# An antibody interface with an AlpA family regulator

A tyrosine projected from a helix of the target, an AlpA family phage regulatory protein from Stenotrophomonas, into the heavy-chain loops of an antibody Fv. All structures and binding effects described here came from computation, so they are plausible estimates rather than measurements.

Target sequence: MADEIALLPLKEVKQKVGISTATIYRMMARGEFPKPRKIGTKSLWFQPEIDAFILAVAAGNAWSPNMGQNMGQDLAA

Starting Fv: VH: QVQLVQSGAEVKKPGASVKVSCKGSGYDFTKYVFHWVRQAPGQRLEWIGEILPKYDDTRYNQKFKGRVTLTVDISASTAYMELSSLRSEDTAVYYCARMHVLSPEKEIWGQGTLVTVSS VL: DVVMTQSPLSLPVTPGEPASISCRSSQSVLDSLGNNELNWYLQKPGQSPQLLIYGASNRASGVPDRFSGSGSGTDFTLKISRVEAEDVGVYYCMQYLHDPYTFGQGTKVEIK

Backbone model:
Amino acid sequence: MADEIALLPLKEVKQKVGISTATIYRMMARGEFPKPRKIGTKSLWFQPEIDAFILAVAAGNAWSPNMGQNMGQDLAA
Amino acid sequence: QVQLVQSGAEVKKPGASVKVSCKGSGYDFTKYVFHWVRQAPGQRLEWIGEILPKYDDTRYNQKFKGRVTLTVDISASTAYMELSSLRSEDTAVYYCARMHVLSPEKEIWGQGTLVTVSS
Amino acid sequence: DVVMTQSPLSLPVTPGEPASISCRSSQSVLDSLGNNELNWYLQKPGQSPQLLIYGASNRASGVPDRFSGSGSGTDFTLKISRVEAEDVGVYYCMQYLHDPYTFGQGTKVEIK
Repeated sequence: MADEIALLPLKEVKQKVGISTATIYRMMARGEFPKPRKIGTKSLWFQPEIDAFILAVAAGNAWSPNMGQNMGQDLAA
Repeated sequence: QVQLVQSGAEVKKPGASVKVSCKGSGYDFTKYVFHWVRQAPGQRLEWIGEILPKYDDTRYNQKFKGRVTLTVDISASTAYMELSSLRSEDTAVYYCARMHVLSPEKEIWGQGTLVTVSS
Repeated sequence: DVVMTQSPLSLPVTPGEPASISCRSSQSVLDSLGNNELNWYLQKPGQSPQLLIYGASNRASGVPDRFSGSGSGTDFTLKISRVEAEDVGVYYCMQYLHDPYTFGQGTKVEIK
């Protein structure tokens, strides 16, 4: 389950996490949700990061981008 | 005050296409989500789709998928909705709305664009 | 599609009196994080819709505190504690958890 390596479109991400697009975008802007990779013109989410988000929330913990992201870059800048 | 200004009313024949523009004033267009909604005469509001320019994420109401394209020209601070293969039931006022991703309490709407489809 | 059902569809009111509008969804709009993804809008005569309430209970910027939203899951209520003449128009609920986003039929509030 958590070990699959796939890139997911937003529709599949929403099905897995059960939260609205508005909340996903807000959480990404706050560093609280995994950010997508850009492949050509598509934004796709790395499934292991989405699965890690789900496990963190199920355990009552905040998700951390540090293990799944290489950069502390402020995308809003 | 920031304002969204939409293109003017249009009259189209069945089978044609229409492209409605929605121009905002704002420094960083990539911080916003744009929604498109329509209202046929006497009907409830109907969601068409949304676009988040930062990730080029577009989503469409499946009712319109295949006929609608949402785009944004960041340099022109303008969002666009193009609807093709027009039918008489597409006659409606088309609205754009904008929400800052971090400020859901601040949502603004354009003035609306009447699109009339008649033979 | 999630069906949003408003009640009443027409609401004549006397200024200064309270008003209450119900919105029921055919599926829960409570997400896995506990957010109710439900907005209320007012469309005044001849105008675009304007956001009143987001997330079921949070007032949008500039909205007077006589407006309040409540409810969870499938049942939601908009209350106006003391209706003013400027409050006339059509009120819509909208859910944005399930695709496509869907609106209620609208509740026309008018002065009697």

Residues were numbered sequentially along each chain, making that tyrosine target Tyr25. Heavy-chain Val33, Leu52 and Val101 surrounded it, while the light chain lay along target Val17 to Thr23. Each step was compared with the baseline, the best design up to that point.

## The light-chain edge and the CDR-H2 loop

Step 1 made light-chain Glu37Asp, shortening a side chain that hydrogen-bonded to target Ser20 and Thr23. The substitution was predicted to be advantageous and entered the baseline. Asp37 only grazed those residues, but light-chain Tyr96 gained contact with target Ser20. The shorter acid may have let its neighbours settle closer.

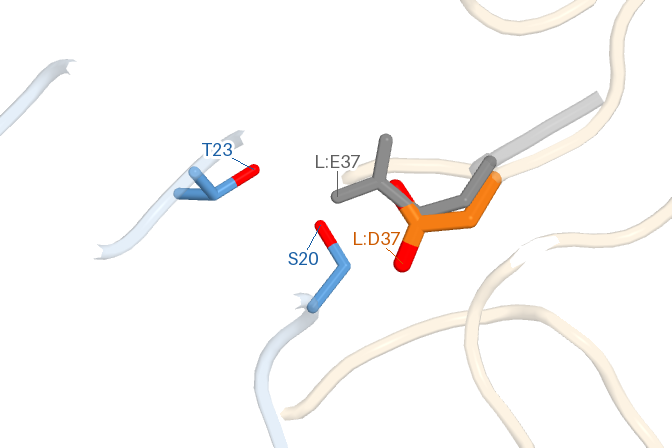
Light-chain Glu37Asp is shown with the old side chain gray, the new one orange, and target Ser20 and Thr23 blue. Only one of the repeated predictions is pictured each time, with dashes for its possible hydrogen bonds; some don't hold up in repeat predictions, and the text doesn't count them.

Step 2 combined heavy-chain Asp56Phe/Asp57Asn with light-chain Asn35Asp. Heavy-chain Asp57 had touched target Leu10 and hydrogen-bonded to Tyr25; Asp56 had skimmed target Lys38 and Thr41, and light-chain Asn35 target Thr23. The combination was predicted to be severely damaging. No reliable binding arrangement emerged, leaving the cause unresolved.

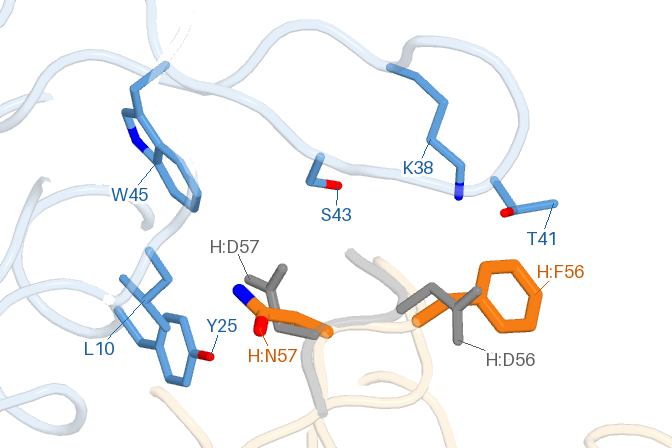
Heavy-chain Asp56Phe/Asp57Asn is overlaid on the earlier pose near target Leu10, Tyr25, Lys38 and Thr41.

Step 3 joined heavy-chain Tyr55Phe to light-chain Ser32Asp/Leu97Gln. The tyrosine had rested against target Met28 and Pro36, the serine had hydrogen-bonded to the backbone of target Val17 and Gly18, and the leucine had covered target Ile19 and Ser20. The predicted effect was strongly damaging. The Fv could not be placed with confidence, and no single substitution could be blamed.

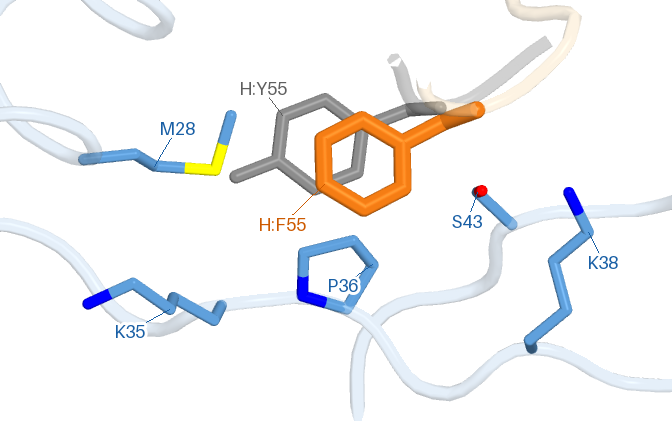
Heavy-chain Tyr55Phe is overlaid on the earlier pose beside target Met28, Pro36 and Ser43.

Step 4 introduced heavy-chain Pro53Lys/Asp57Leu and light-chain Tyr96Leu. The proline had lacked a steady target contact, the aspartate had met target Leu10 and Tyr25, and the tyrosine had lain against target Ser20 and Ala22. This set was predicted to be advantageous, and all three were carried forward. Heavy-chain Leu57 nestled against target Tyr25, Ser43 and Trp45, whereas heavy-chain Lys53 found no steady partner and light-chain Leu96 made only glancing contact. Heavy-chain Arg59 also settled against target Thr21, and light-chain Asp37 hydrogen-bonded to target Ser20. Nonpolar packing against the aromatic rings was a plausible, though not isolated, source of the gain.

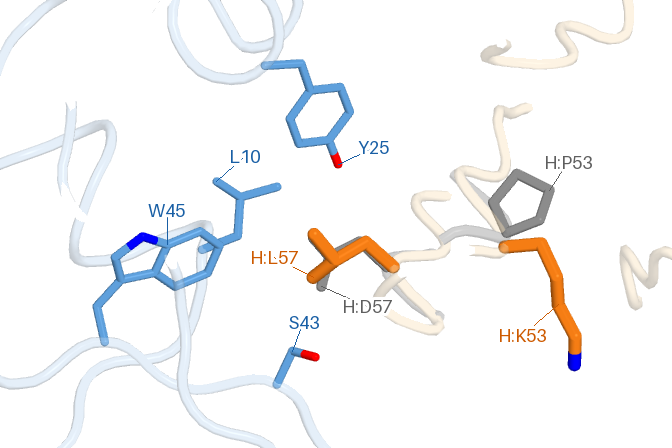
Heavy-chain Pro53Lys/Asp57Leu is shown with target Leu10, Tyr25, Ser43 and Trp45.

## Around the target tyrosine

Step 5 paired heavy-chain Leu57Asp, at that aromatic patch, with light-chain Asn35Tyr, where the asparagine had brushed target Thr23. The pair was predicted to be highly damaging. Asp57 hydrogen-bonded to target Tyr25 but gave up Ser43 and Trp45, while Tyr35 scarcely reached target Thr23 and Arg26. Heavy-chain Arg59 also left target Leu10. The hydrogen bond probably failed to repay the lost packing, although the light-chain change may have contributed.

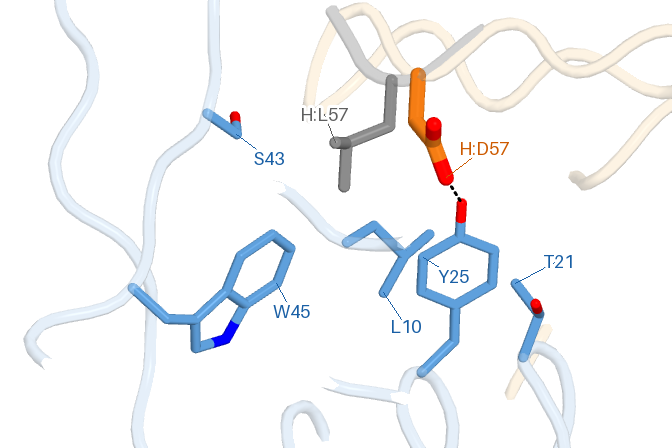
Heavy-chain Leu57Asp appears beside target Tyr25, Ser43 and Trp45.

Step 6 tested heavy-chain Glu50Arg alone, replacing an acid in faint contact with target Thr21 and Tyr25. It was predicted to be severely damaging, and no dependable complex was obtained. A longer, positive side chain may have crowded the interface or been repelled by heavy-chain Arg59.

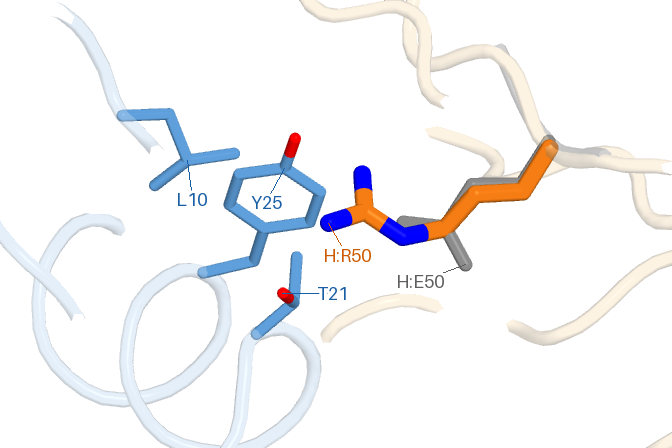
Heavy-chain Glu50Arg is overlaid on the earlier pose near target Leu10, Thr21 and Tyr25.

Step 7 made heavy-chain Leu52Asp/Leu57Asp/Leu102Tyr. The first two leucines had flanked target Tyr25, and the third had leaned on target Ala29 and Arg30. The result was predicted to be strongly damaging. Both aspartates still met target Tyr25, but Asp57 lacked the contacts with target Ser43 and Trp45, and Tyr102 kept only target Ala29. Placing two acids beside an aromatic ring likely carried a cost for shedding their water, which new packing elsewhere did not offset.

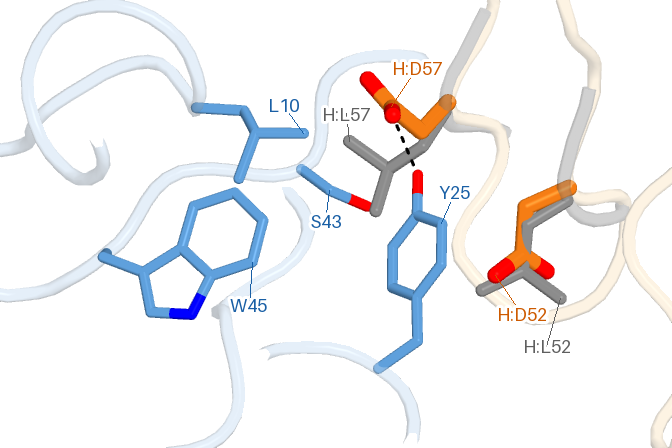
Heavy-chain Leu52Asp/Leu57Asp is drawn with target Leu10, Tyr25, Ser43 and Trp45.

## Along the target loop from Gly18 to Ser20

Step 8 introduced light-chain Leu33Met/Leu97Lys. Both leucines had touched target Ile19, the first also reaching target Met27 and Val57 and the second target Ser20. The pair was predicted to be damaging. Met33 lost target Val57, and Lys97 merely skimmed target Gly18 and Ser20. Light-chain Asn35 gained a hydrogen bond to target Thr23, while heavy-chain Arg59 lost its bond to target Thr21. Poorer coverage of this hydrophobic patch was a likely explanation.

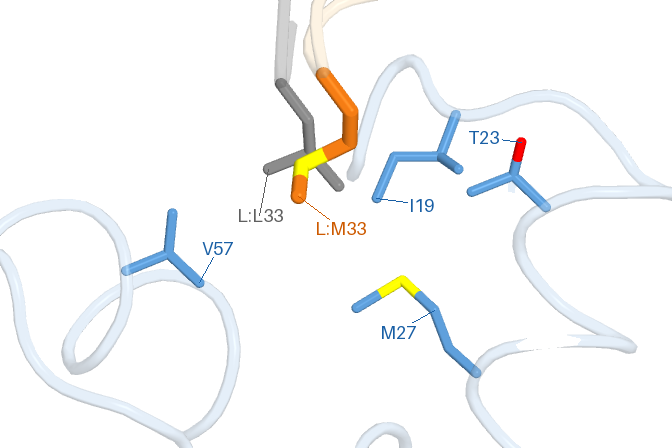
Light-chain Leu33Met is shown among target Ile19, Thr23, Met27 and Val57.

Step 9, light-chain Ser32Gln, replaced the serine that bonded to the backbone of target Val17 and Gly18. It was predicted to be tolerated, with essentially no change, and the baseline kept serine. Glutamine lost the side-chain bonds but retained packing and a backbone-to-backbone bond with target Gly18, suggesting that the hydroxyl was dispensable.

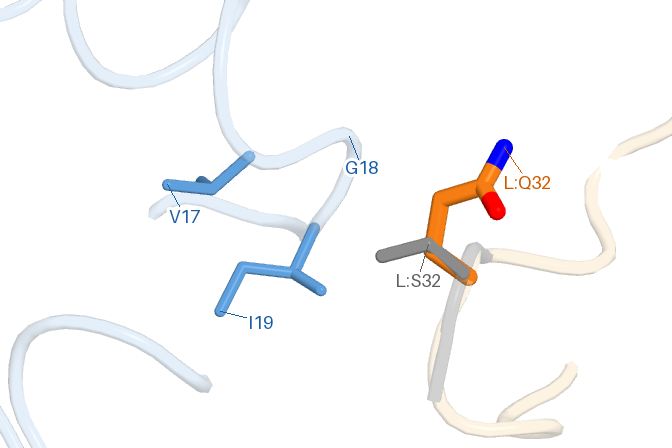
Light-chain Ser32Gln appears beside target Val17, Gly18 and Ile19.

Step 10 combined heavy-chain Met99Trp with light-chain Asp37Asn. The methionine had grazed target Ala22, and the aspartate had hydrogen-bonded to target Ser20. Together they were predicted to be highly damaging. Yet tryptophan pressed against target Ala22 and asparagine preserved the bond, so the contacts did not explain the loss.

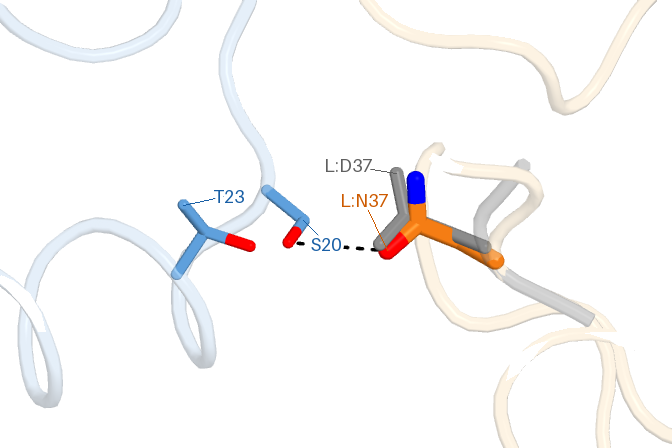
Light-chain Asp37Asn is drawn with target Ser20 and Thr23.

## The CDR-H2 and CDR-L3 surfaces

Step 11 paired heavy-chain Tyr55Lys with light-chain Asp37Ser, replacing the ring against target Met28 and Pro36 and the acid bonded to target Ser20. The predicted effect was severely damaging. Lys55 kept a backbone hydrogen bond to target Ser43 but lost the ring's packing, and Ser37 hardly reached target Ser20. Either loss could have been responsible.

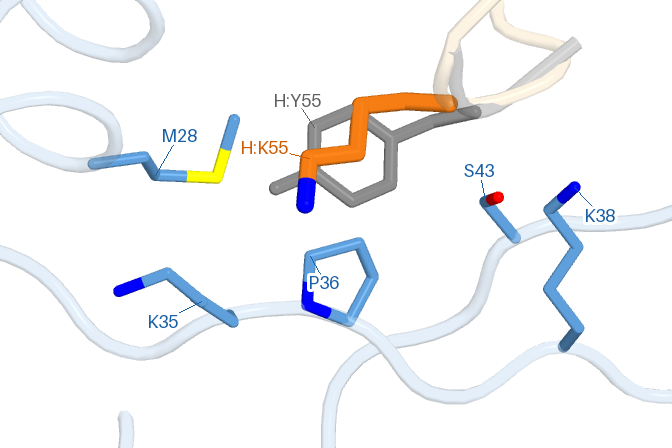
Heavy-chain Tyr55Lys is shown near target Met28, Pro36 and Ser43.

Step 12 made heavy-chain Leu52Ser, shrinking a neighbour of target Tyr25. The substitution was predicted to be tolerated, about level with the baseline, and was not retained. Serine still touched target Tyr25, and heavy-chain Tyr55 now did too, perhaps compensating for the missing bulk.

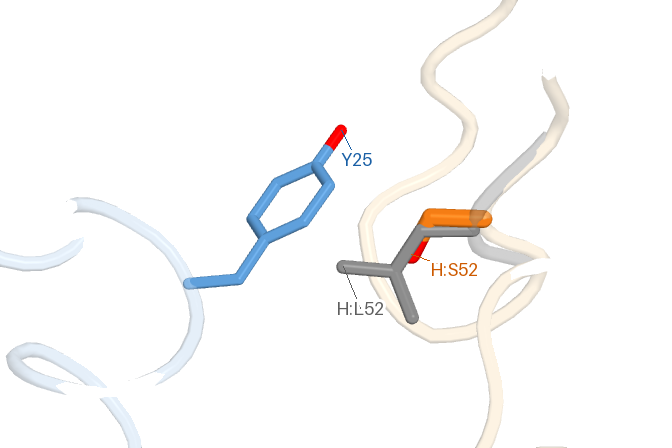
Heavy-chain Leu52Ser appears beside target Tyr25.

Step 13 combined heavy-chain Tyr55Phe with light-chain Asp37Asn, removing a hydroxyl from the ring beside target Met28 and Pro36 and a charge beside target Ser20. The pair was predicted to be strongly damaging and yielded no trustworthy pose. Each substitution had appeared in another damaging combination, so the hydroxyl, the charge or both may have mattered.

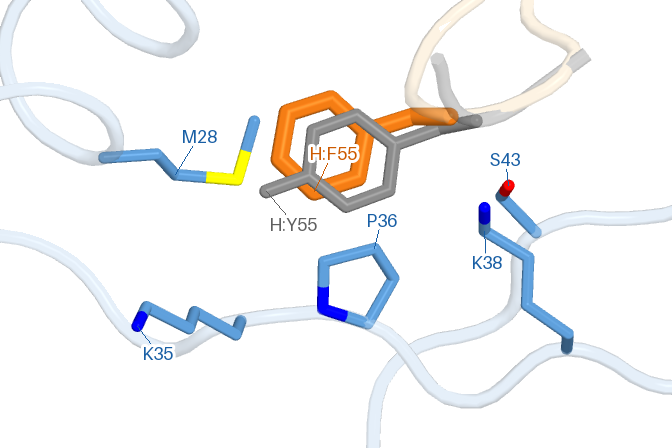
Heavy-chain Tyr55Phe is drawn with target Met28, Lys35, Pro36, Lys38 and Ser43.

Step 14 introduced light-chain Leu96Tyr/Tyr101Asn. Leu96 had lightly touched target Ser20 and Ala22, and Tyr101 had brushed target Thr21. The pair was predicted to be advantageous and became the baseline. The restored Tyr96 lay against target Ser20 and Ala22, while Asn101 made no lasting contact. Heavy-chain Glu50 gained a hydrogen bond to target Thr21, although heavy-chain Arg59 and light-chain Ser32 lost some packing. Removing one ring while restoring the other may have improved the fit around target Thr21.

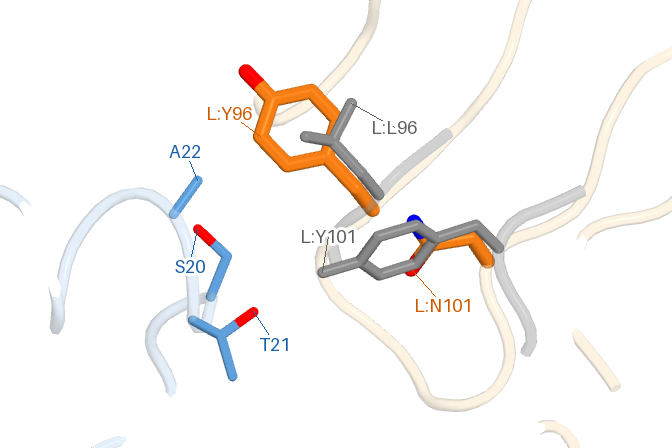
Light-chain Leu96Tyr/Tyr101Asn is shown with target Ser20, Thr21 and Ala22.

Step 15, heavy-chain Leu52Phe, enlarged a side chain resting on target Tyr25. It was predicted to be tolerated, with no clear gain, and leucine stayed. Phenylalanine maintained the contact, and heavy-chain Arg59 regained packing against target Thr21. The position appeared to accept a range of sizes.

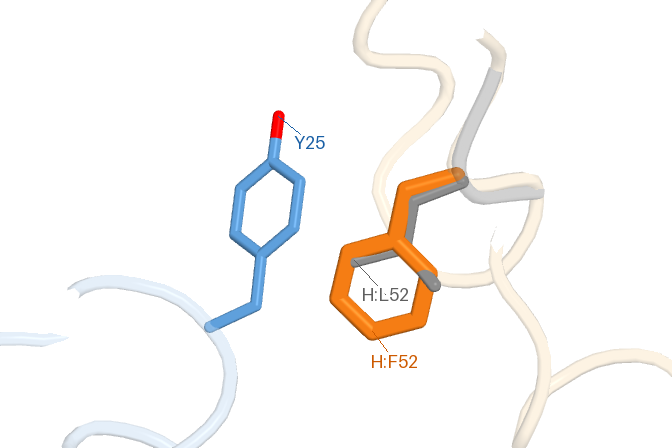
Heavy-chain Leu52Phe is drawn beside target Tyr25.

## The interface as a whole

The best design came from step 14 and was predicted to be far better than the start. It carried heavy-chain Pro53Lys/Asp57Leu and light-chain Glu37Asp/Tyr101Asn, and its interface was modelled with confidence.

Final Fv: VH: QVQLVQSGAEVKKPGASVKVSCKGSGYDFTKYVFHWVRQAPGQRLEWIGEILKKYDLTRYNQKFKGRVTLTVDISASTAYMELSSLRSEDTAVYYCARMHVLSPEKEIWGQGTLVTVSS VL: DVVMTQSPLSLPVTPGEPASISCRSSQSVLDSLGNNDLNWYLQKPGQSPQLLIYGASNRASGVPDRFSGSGSGTDFTLKISRVEAEDVGVYYCMQYLHDPNTFGQGTKVEIK

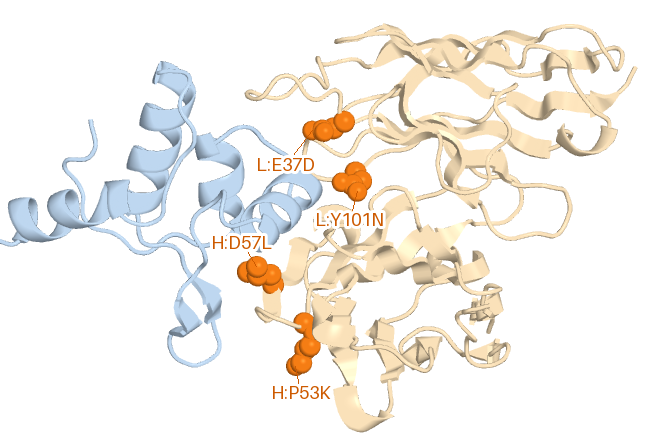
The final complex is shown with the target pale blue, the binder pale orange, and side chains that differ from the start as orange spheres.

On the heavy chain, the predictions favored a largely nonpolar setting for target Tyr25, with Val33, Val101 and a Leu57 that also reached target Trp45. Heavy-chain position 52 accepted serine, leucine or phenylalanine. The favored design kept heavy-chain Tyr55 against target Met28 and Pro36, Leu102 against target Ala29 and Arg30, Glu50 bonded to target Thr21, and Asp56 in a salt bridge with target Lys38.

On the light chain, the predictions favored leucines at 33 and 97 around target Ile19, the shorter acid at 37, and Tyr96 over target Ser20 and Ala22 in combination with Asn101. Light-chain Asp99 paired with target Lys14, while position 32 could hold the target backbone with either serine or glutamine.

The clearest substitution to avoid was arginine at heavy-chain 50. Less directly, since they were tested only in combinations, the predictions argued against aspartate or asparagine at heavy-chain 57, replacing heavy-chain Tyr55, neutralizing light-chain Asp37, and placing polar side chains at light-chain 97.